User: The target is an Fe/B12 periplasmic-binding domain-containing protein from a marine sediment metagenome.

Target sequence: MEKRIEAVLSETSSLVENNRPRVLYVVWYKPLWTAGSGTFIDELIQKAGGINIAGDIAGWPQINLETVIEKNPQVIIIGYSQDQPELIQAVRNESTLDQTDAFKNDQIHTIDTDIVSRTGPRIVNALEEMAKIIHPEMFGENVSD

Starting minibinder: SRIVREALQAAKEAKTLAELLRYLRRRMAQLQEEAKTSKRGARELQQLMQVFPRALSVFEAQQ

Here is the predicted structure of the unmutated complex.
Amino acid sequence: MEKRIEAVLSETSSLVENNRPRVLYVVWYKPLWTAGSGTFIDELIQKAGGINIAGDIAGWPQINLETVIEKNPQVIIIGYSQDQPELIQAVRNESTLDQTDAFKNDQIHTIDTDIVSRTGPRIVNALEEMAKIIHPEMFGENVSD
Amino acid sequence: SRIVREALQAAKEAKTLAELLRYLRRRMAQLQEEAKTSKRGARELQQLMQVFPRALSVFEAQQ
């Protein structure tokens, strides 16, 4: 478990800012809630080699669409659970976000909310999954595996 | 208010983020439906939305 975390960090810890994709994590939509600084989601994003666009706001802020457009995330990660499939569609159907790099490049992903926990082996799975999403060239999954 | 107290209590009792979000999302959906026909439902929805980030912070502080 610790070795898996260090394997990710060995690749991401020295990335310069231009090589760290801008990331928005979606907790809820309408209104749009995200994870800011001091949260374990923010920690995961940073360790996975990204920049949290809400990283300058502490806690679990509500963020308006104008600010999202201004910060222009390259990757959007939606905290998914099986009882809320409509959240994914609501975000994908938000046409004002068409201007973002994430929408232009179809970088709208999900992560299982059940694995984003501070405790247990699932946090390692969350870090690895975020790293694959944020840096697919570095951590990409072989389709034939 | 009862909505606020229940949300904060749910945050204290939840074992995972997913459990807390399932509760909050269900309550929000219920109140969104009630708000279509009731001023009380609209007021309670506003109360839940206002406590949402605090509930998440309470949960996180206990991890």

Advisor: Every structure and binding outcome here comes from computational prediction, not measurement.

User: What does F52Y/P53W do in the binder's third helix?

Advisor: The calculation disfavors it. Originally, Phe52 rests against the target's Val27 and Trp33, with Pro53 also on Trp33. The variant cannot be placed reliably, so its contacts are unknown, though the added bulk may fit poorly there. The starting sequence remains the working design.

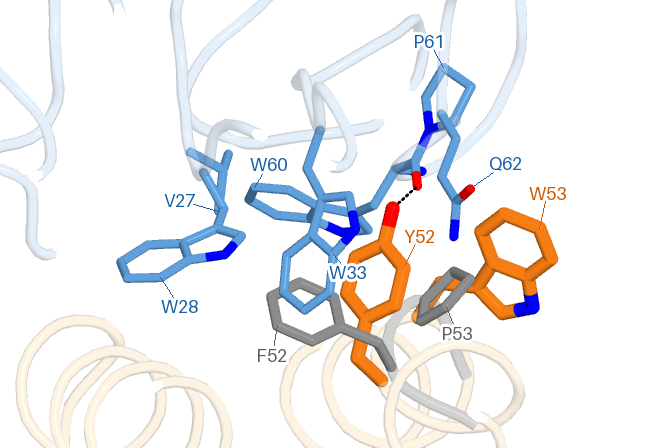
F52Y/P53W near target Val27, Trp33 and Trp60, with old side chains gray, new ones orange and target residues blue. Only one of the repeated predictions is pictured each time, with dashes for its possible hydrogen bonds; the description keeps to bonds found in a majority of the models.

User: What about L17F/R25Q, in the second helix?

Advisor: The modelled interface improves greatly. Leu17 only grazed the target, whereas Phe17 nestles against its Phe40, Trp60 and Val116, plausibly filling a hydrophobic patch. Gln25 keeps the arginine's hydrogen bonds to the backbone of target Val27 and Gly79 and its contact with Trp28, but leaves Gln84. The swaps share the credit, and this becomes the working design.

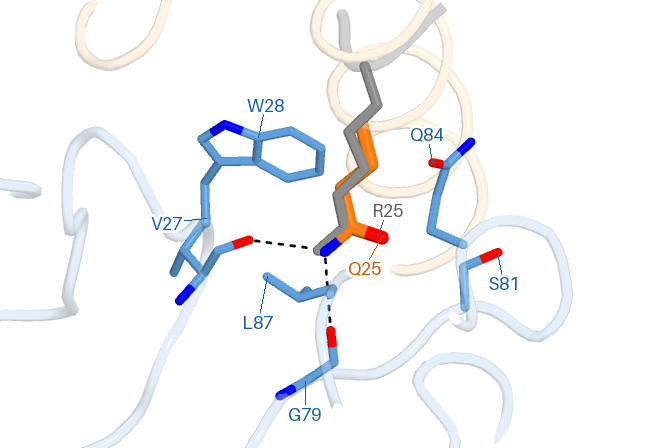
R25Q among target Val27, Trp28, Gly79 and Gln84.

User: How does R26H/Q32Y fare?

Advisor: It is strongly disfavored by the calculation. Binder position 26 loses its salt bridge to target Asp83, and the histidine merely brushes Gln84. Gln32 hydrogen-bonded to the target's Lys30 backbone, but tyrosine finds no lasting partner. The binder's Gln25 also loses its bond to target Gly79, so the cost may be spread along the helix.

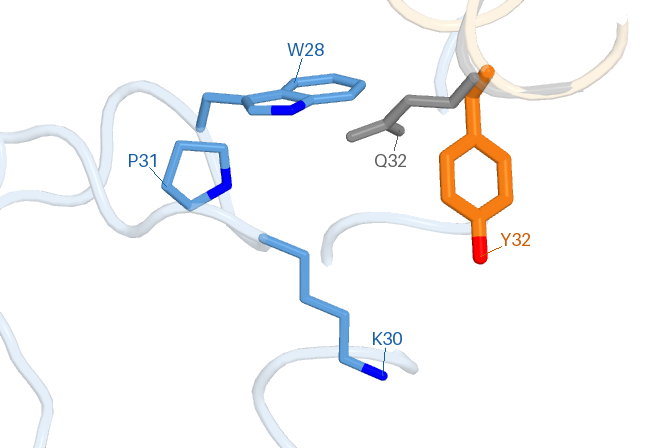
Q32Y beside target Trp28, Lys30 and Pro31.

User: And A29T/S57W?

Advisor: The modelled interface deteriorates. Both original side chains had only glancing contact with the target. Thr29 now hydrogen-bonds to its Gln84, and Trp57 lies against its Gly59 and Trp60. These added contacts do not explain the decline.

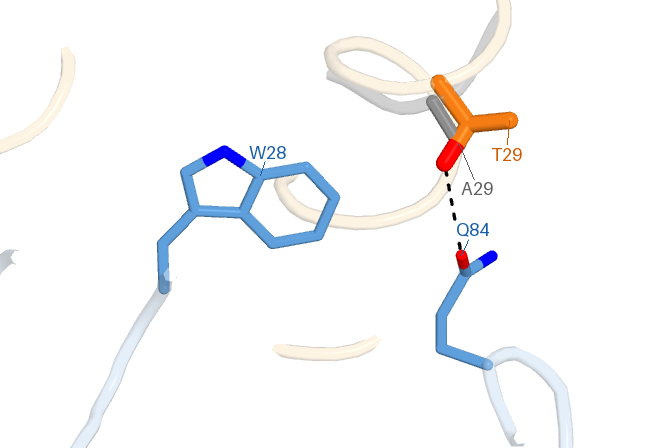
A29T next to target Trp28 and Gln84.

User: What happens with Q25V/Q32A?

Advisor: The calculation weighs heavily against it, and no dependable pose emerges. The two glutamines bonded to the target backbone, Gln25 at Val27 and Gly79, and Gln32 at Lys30. Valine and alanine side chains cannot hydrogen-bond, so the binder probably loses anchors that set its position.

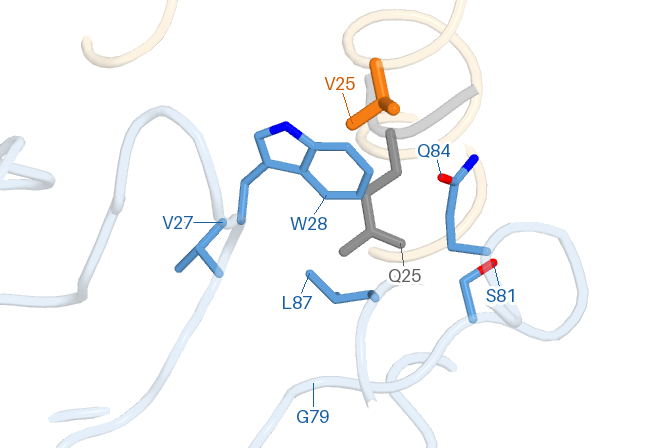
Q25V with target Val27, Trp28 and Gly79.

User: How about Q25I/E60D?

Advisor: Again the modelled interface deteriorates sharply. Ile25 still meets target Trp28 but gives up the backbone bonds, and the binder's Gln32 loses its own. Glu60 hydrogen-bonded to the target's Phe40 backbone and Trp60. Aspartate stays against both residues without those bonds and leaves Thr39, suggesting that it has the same charge but too little reach.

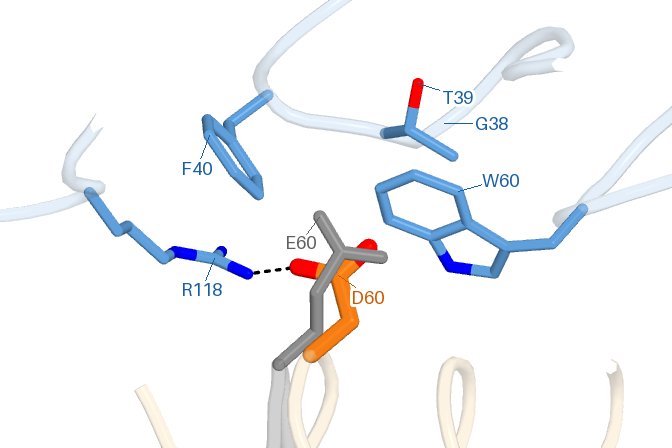
E60D near target Thr39, Phe40 and Trp60.

User: What comes of R26H/P53V?

Advisor: This pair is heavily disfavored, with no trustworthy placement of the binder. Arg26 had paired with target Asp83, and Pro53 sat against target Trp33 and Trp60. Histidine is mostly uncharged, and valine replaces proline's compact ring with a branched shape. Either could matter.

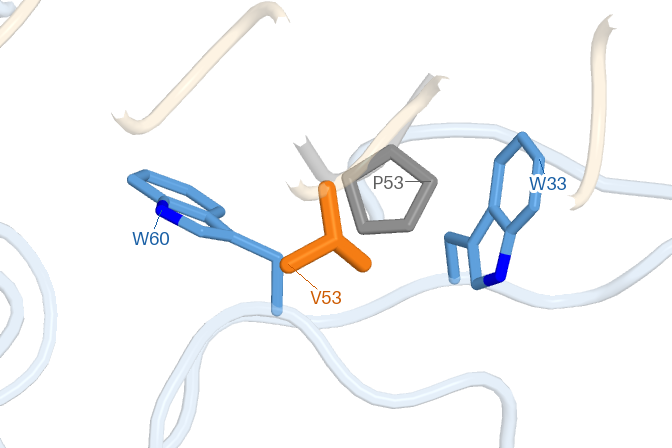
P53V alongside target Trp33 and Trp60.

User: What does A18S/F52L do?

Advisor: The modelled interface suffers a large setback. Ser18 keeps alanine's contacts with target Thr113 and Asp114 and adds a hydrogen bond to the latter. Leu52, however, holds target Trp33 without reaching Val27. The binder's Met28 and Met49 also leave Trp33, although its Leu56 arrives there, and Glu60 loses its bond to target Trp60. The phenylalanine ring may help organize this hydrophobic cluster.

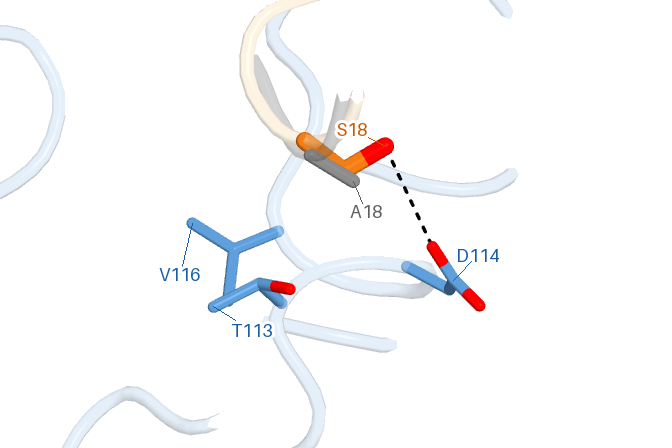
A18S by target Thr113, Asp114 and Val116.

User: And Q25V/E60F?

Advisor: It is strongly disfavored by the calculation. Both positions lose their hydrogen bonds, leaving Val25 against target Trp28 and Phe60 against target Trp60. The binder shifts, and its Phe17 leaves the target's Phe40 and Trp60 while picking up Ser117. Nonpolar contact apparently cannot replace the directional bonds that held the helices in place.

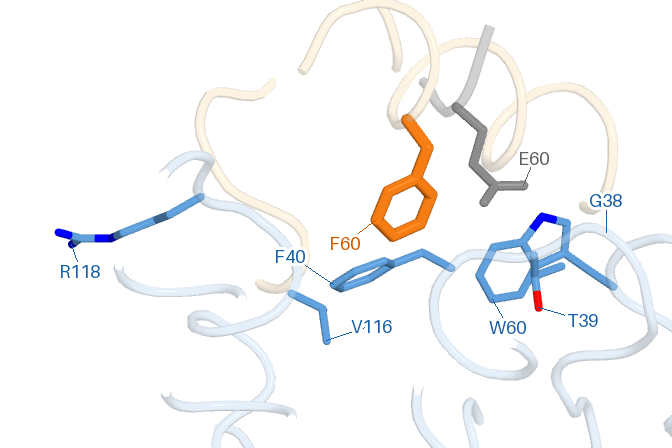
E60F beside target Thr39, Phe40 and Trp60.

User: How does F17Y/A18E turn out?

Advisor: The modelled interface deteriorates considerably. Tyr17 preserves the ring's contacts and adds a hydrogen bond to target Tyr25. Glu18 keeps alanine's neighbours but brings a negative charge close to target Asp114. Repulsion is a likely cause, though burying the tyrosine hydroxyl could also be costly.

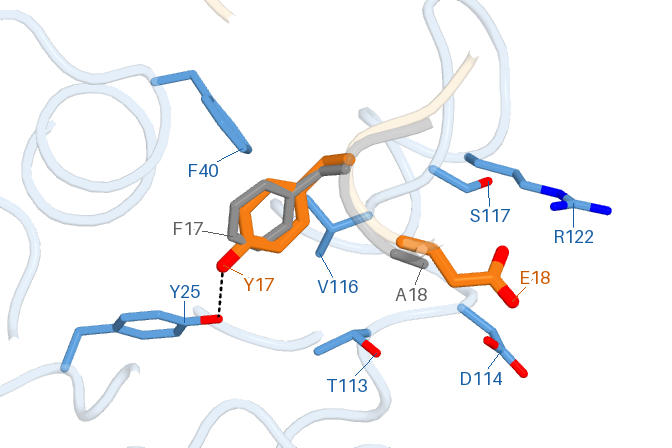
F17Y/A18E near target Tyr25, Phe40, Asp114 and Val116.

User: What about A29E/L56A?

Advisor: The calculation strongly disfavors it and leaves the pose uncertain. Ala29 lay lightly against target Trp28 and Gln84, while Leu56 leaned on target Trp60. Shrinking the leucine probably removes useful hydrophobic contact, and glutamate may be unwelcome near the target's acidic Asp83 and Glu86.

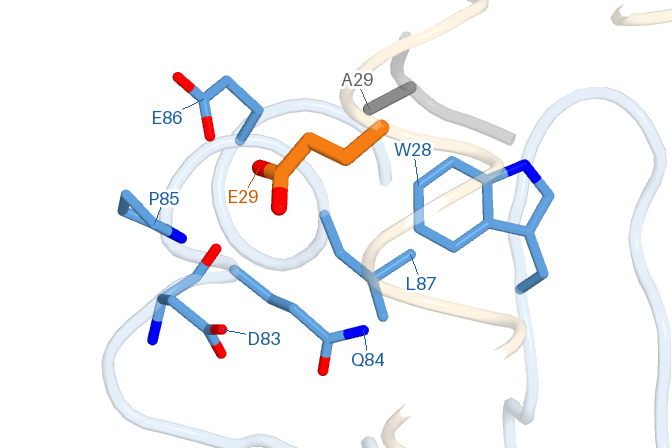
A29E with target Trp28, Asp83, Gln84 and Glu86.

User: What does A18R/R26S bring?

Advisor: The modelled interface improves. Alanine simply touched target Thr113 and Asp114, whereas Arg18 forms a salt bridge with Asp114, hydrogen-bonds to the Asp112 backbone and lies along Tyr80. A long, positive side chain seems to suit this acidic loop. Ser26 surrenders the salt bridge to target Asp83, so that pairing at position 26 is not essential, and the binder's Arg22 now bridges to Asp83 instead of Asp114. Both swaps enter the working design.

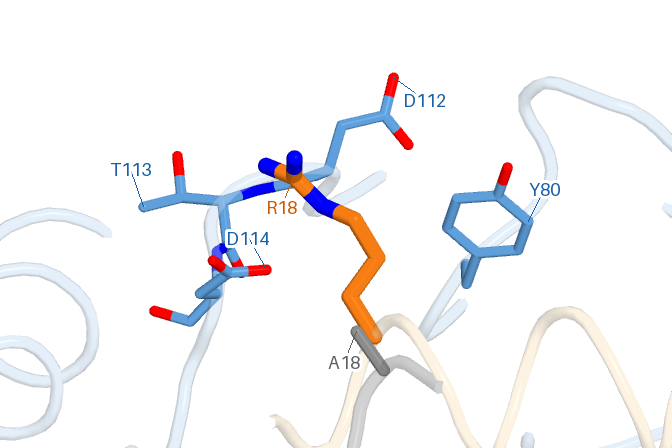
A18R among target Tyr80, Asp112 and Asp114.

User: How does R22E/A29I compare with that?

Advisor: It is disfavored by the calculation. Arg22 lay against target Tyr80 and paired with Asp83, but Glu22 only meets Ser81. The binder's Arg18 and Leu21 lose Tyr80 too, and its Phe17 loses target Ile41. Ile29 contacts target Trp28 more fully than alanine did, yet this seemingly cannot offset a charge reversal near an aspartate.

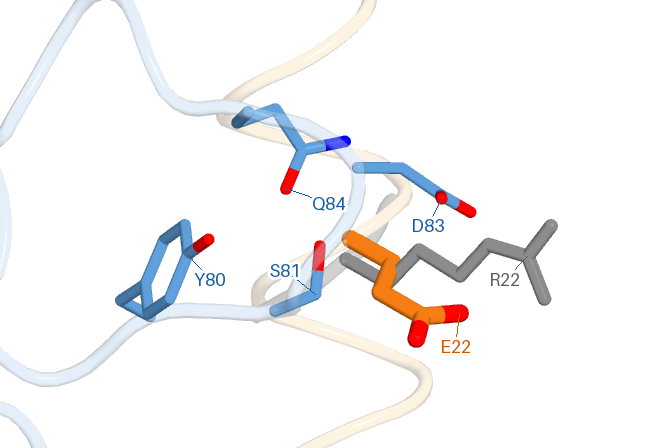
R22E beside target Tyr80, Ser81 and Asp83.

User: And F17W/M28I?

Advisor: The modelled interface deteriorates markedly. Phe17 was surrounded by target Tyr25, Phe40, Ile41, Trp60 and Ile115, with a backbone hydrogen bond to Val116. Trp17 retains only Trp60, and Ile28 scarcely reaches target Trp28, where methionine had rested. The binder moves, perhaps because tryptophan is too large for the pocket.

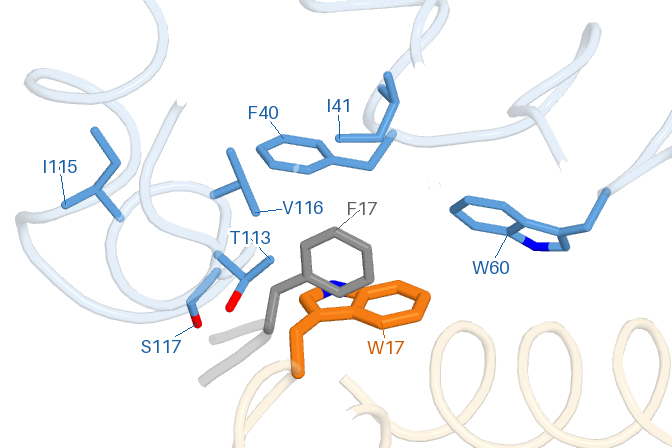
F17W near target Phe40, Ile41, Trp60 and Ile115.

User: What happens with F17Q/L21I?

Advisor: The calculation goes strongly against it and yields no reliable arrangement. Glutamine puts a polar amide where Phe17 filled a hydrophobic pocket. Leu21 fitted against target Gly79 and Tyr80, where isoleucine's different branching may sit less well.

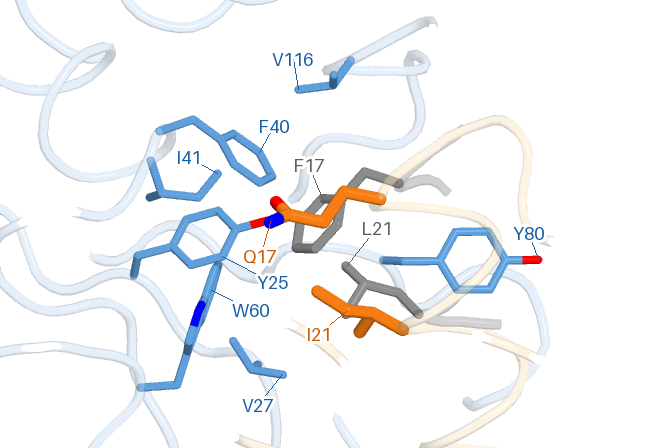
F17Q/L21I, overlaid on the working design's pose, with target Tyr25, Phe40, Trp60 and Tyr80.

User: How about F52L/F59Y?

Advisor: This variant is disfavored. As before, Leu52 keeps target Trp33 but loses Val27. Tyr59 stays on target Phe40 and trades contact with Val116 for a hydrogen bond to the Ile115 backbone. Both Leu52 variants fall behind, which points toward the lost ring, although neither tests it alone.

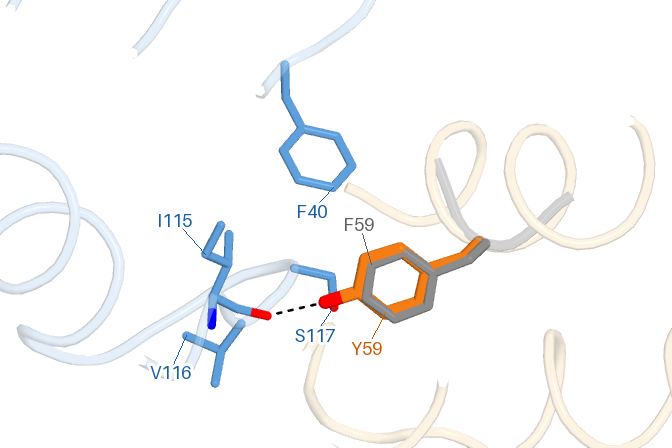
F59Y next to target Phe40, Ile115 and Val116.

User: What does L48F/V58R do?

Advisor: It is favored by the calculation and becomes the working design. Neither third-helix position touches the target consistently, before or after, and the binder's Phe17 even loses target Tyr25 and Ile41. The contacts leave the gain unexplained, though an effect on the binder's own fold is possible.

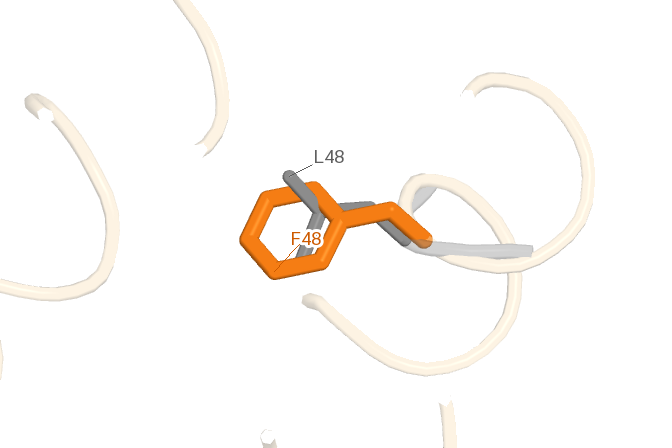
L48F, with no target residue close enough to be drawn.

User: Which design comes out best overall?

Advisor: The one carrying L17F/A18R/R25Q/R26S/L48F/V58R. Its modelled interface is confidently predicted and greatly improved over the start.

Final sequence: SRIVREALQAAKEAKTFRELLRYLQSRMAQLQEEAKTSKRGARELQQFMQVFPRALSRFEAQQ

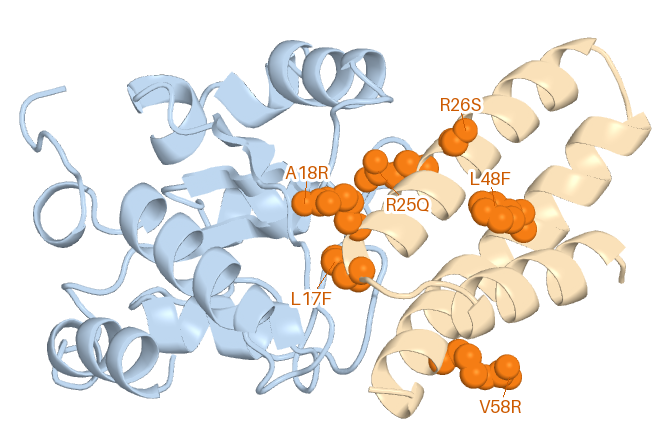
The final complex, with the target pale blue, the binder pale orange and side chains that differ from the start as orange spheres.

User: What does this target want from a binder?

Advisor: Since the swaps came in pairs, individual preferences are inferences. The predictions favor hydrophobic side chains against the target's aromatic surface: Phe17 between its Phe40, Trp60 and Ile115, Leu21 by Tyr80, Met28 by Trp28, and Phe52 spanning Val27 and Trp33. The binder's Met49, Pro53, Leu56 and Phe59 extend that surface.

They also favor polar side chains long enough to reach the target backbone: Gln25 to Val27, Gly79 and Tyr80, Gln32 to Lys30, and Glu60 to Phe40. Positive charge suits binder positions 18 and 22, with Arg18 ending up paired with target Asp112 and Arg22 with Asp83.

On the binder, the predictions argue against acids at 18 or 22, nonpolar side chains at 25, shortening or removing the acid at 60, and replacing the phenylalanines at 17 or 52. Variants that enlarge Ala29 or put histidine at 26 also fall behind. An extra hydrogen bond is not enough by itself, and appears to matter less than keeping the existing anchors in place.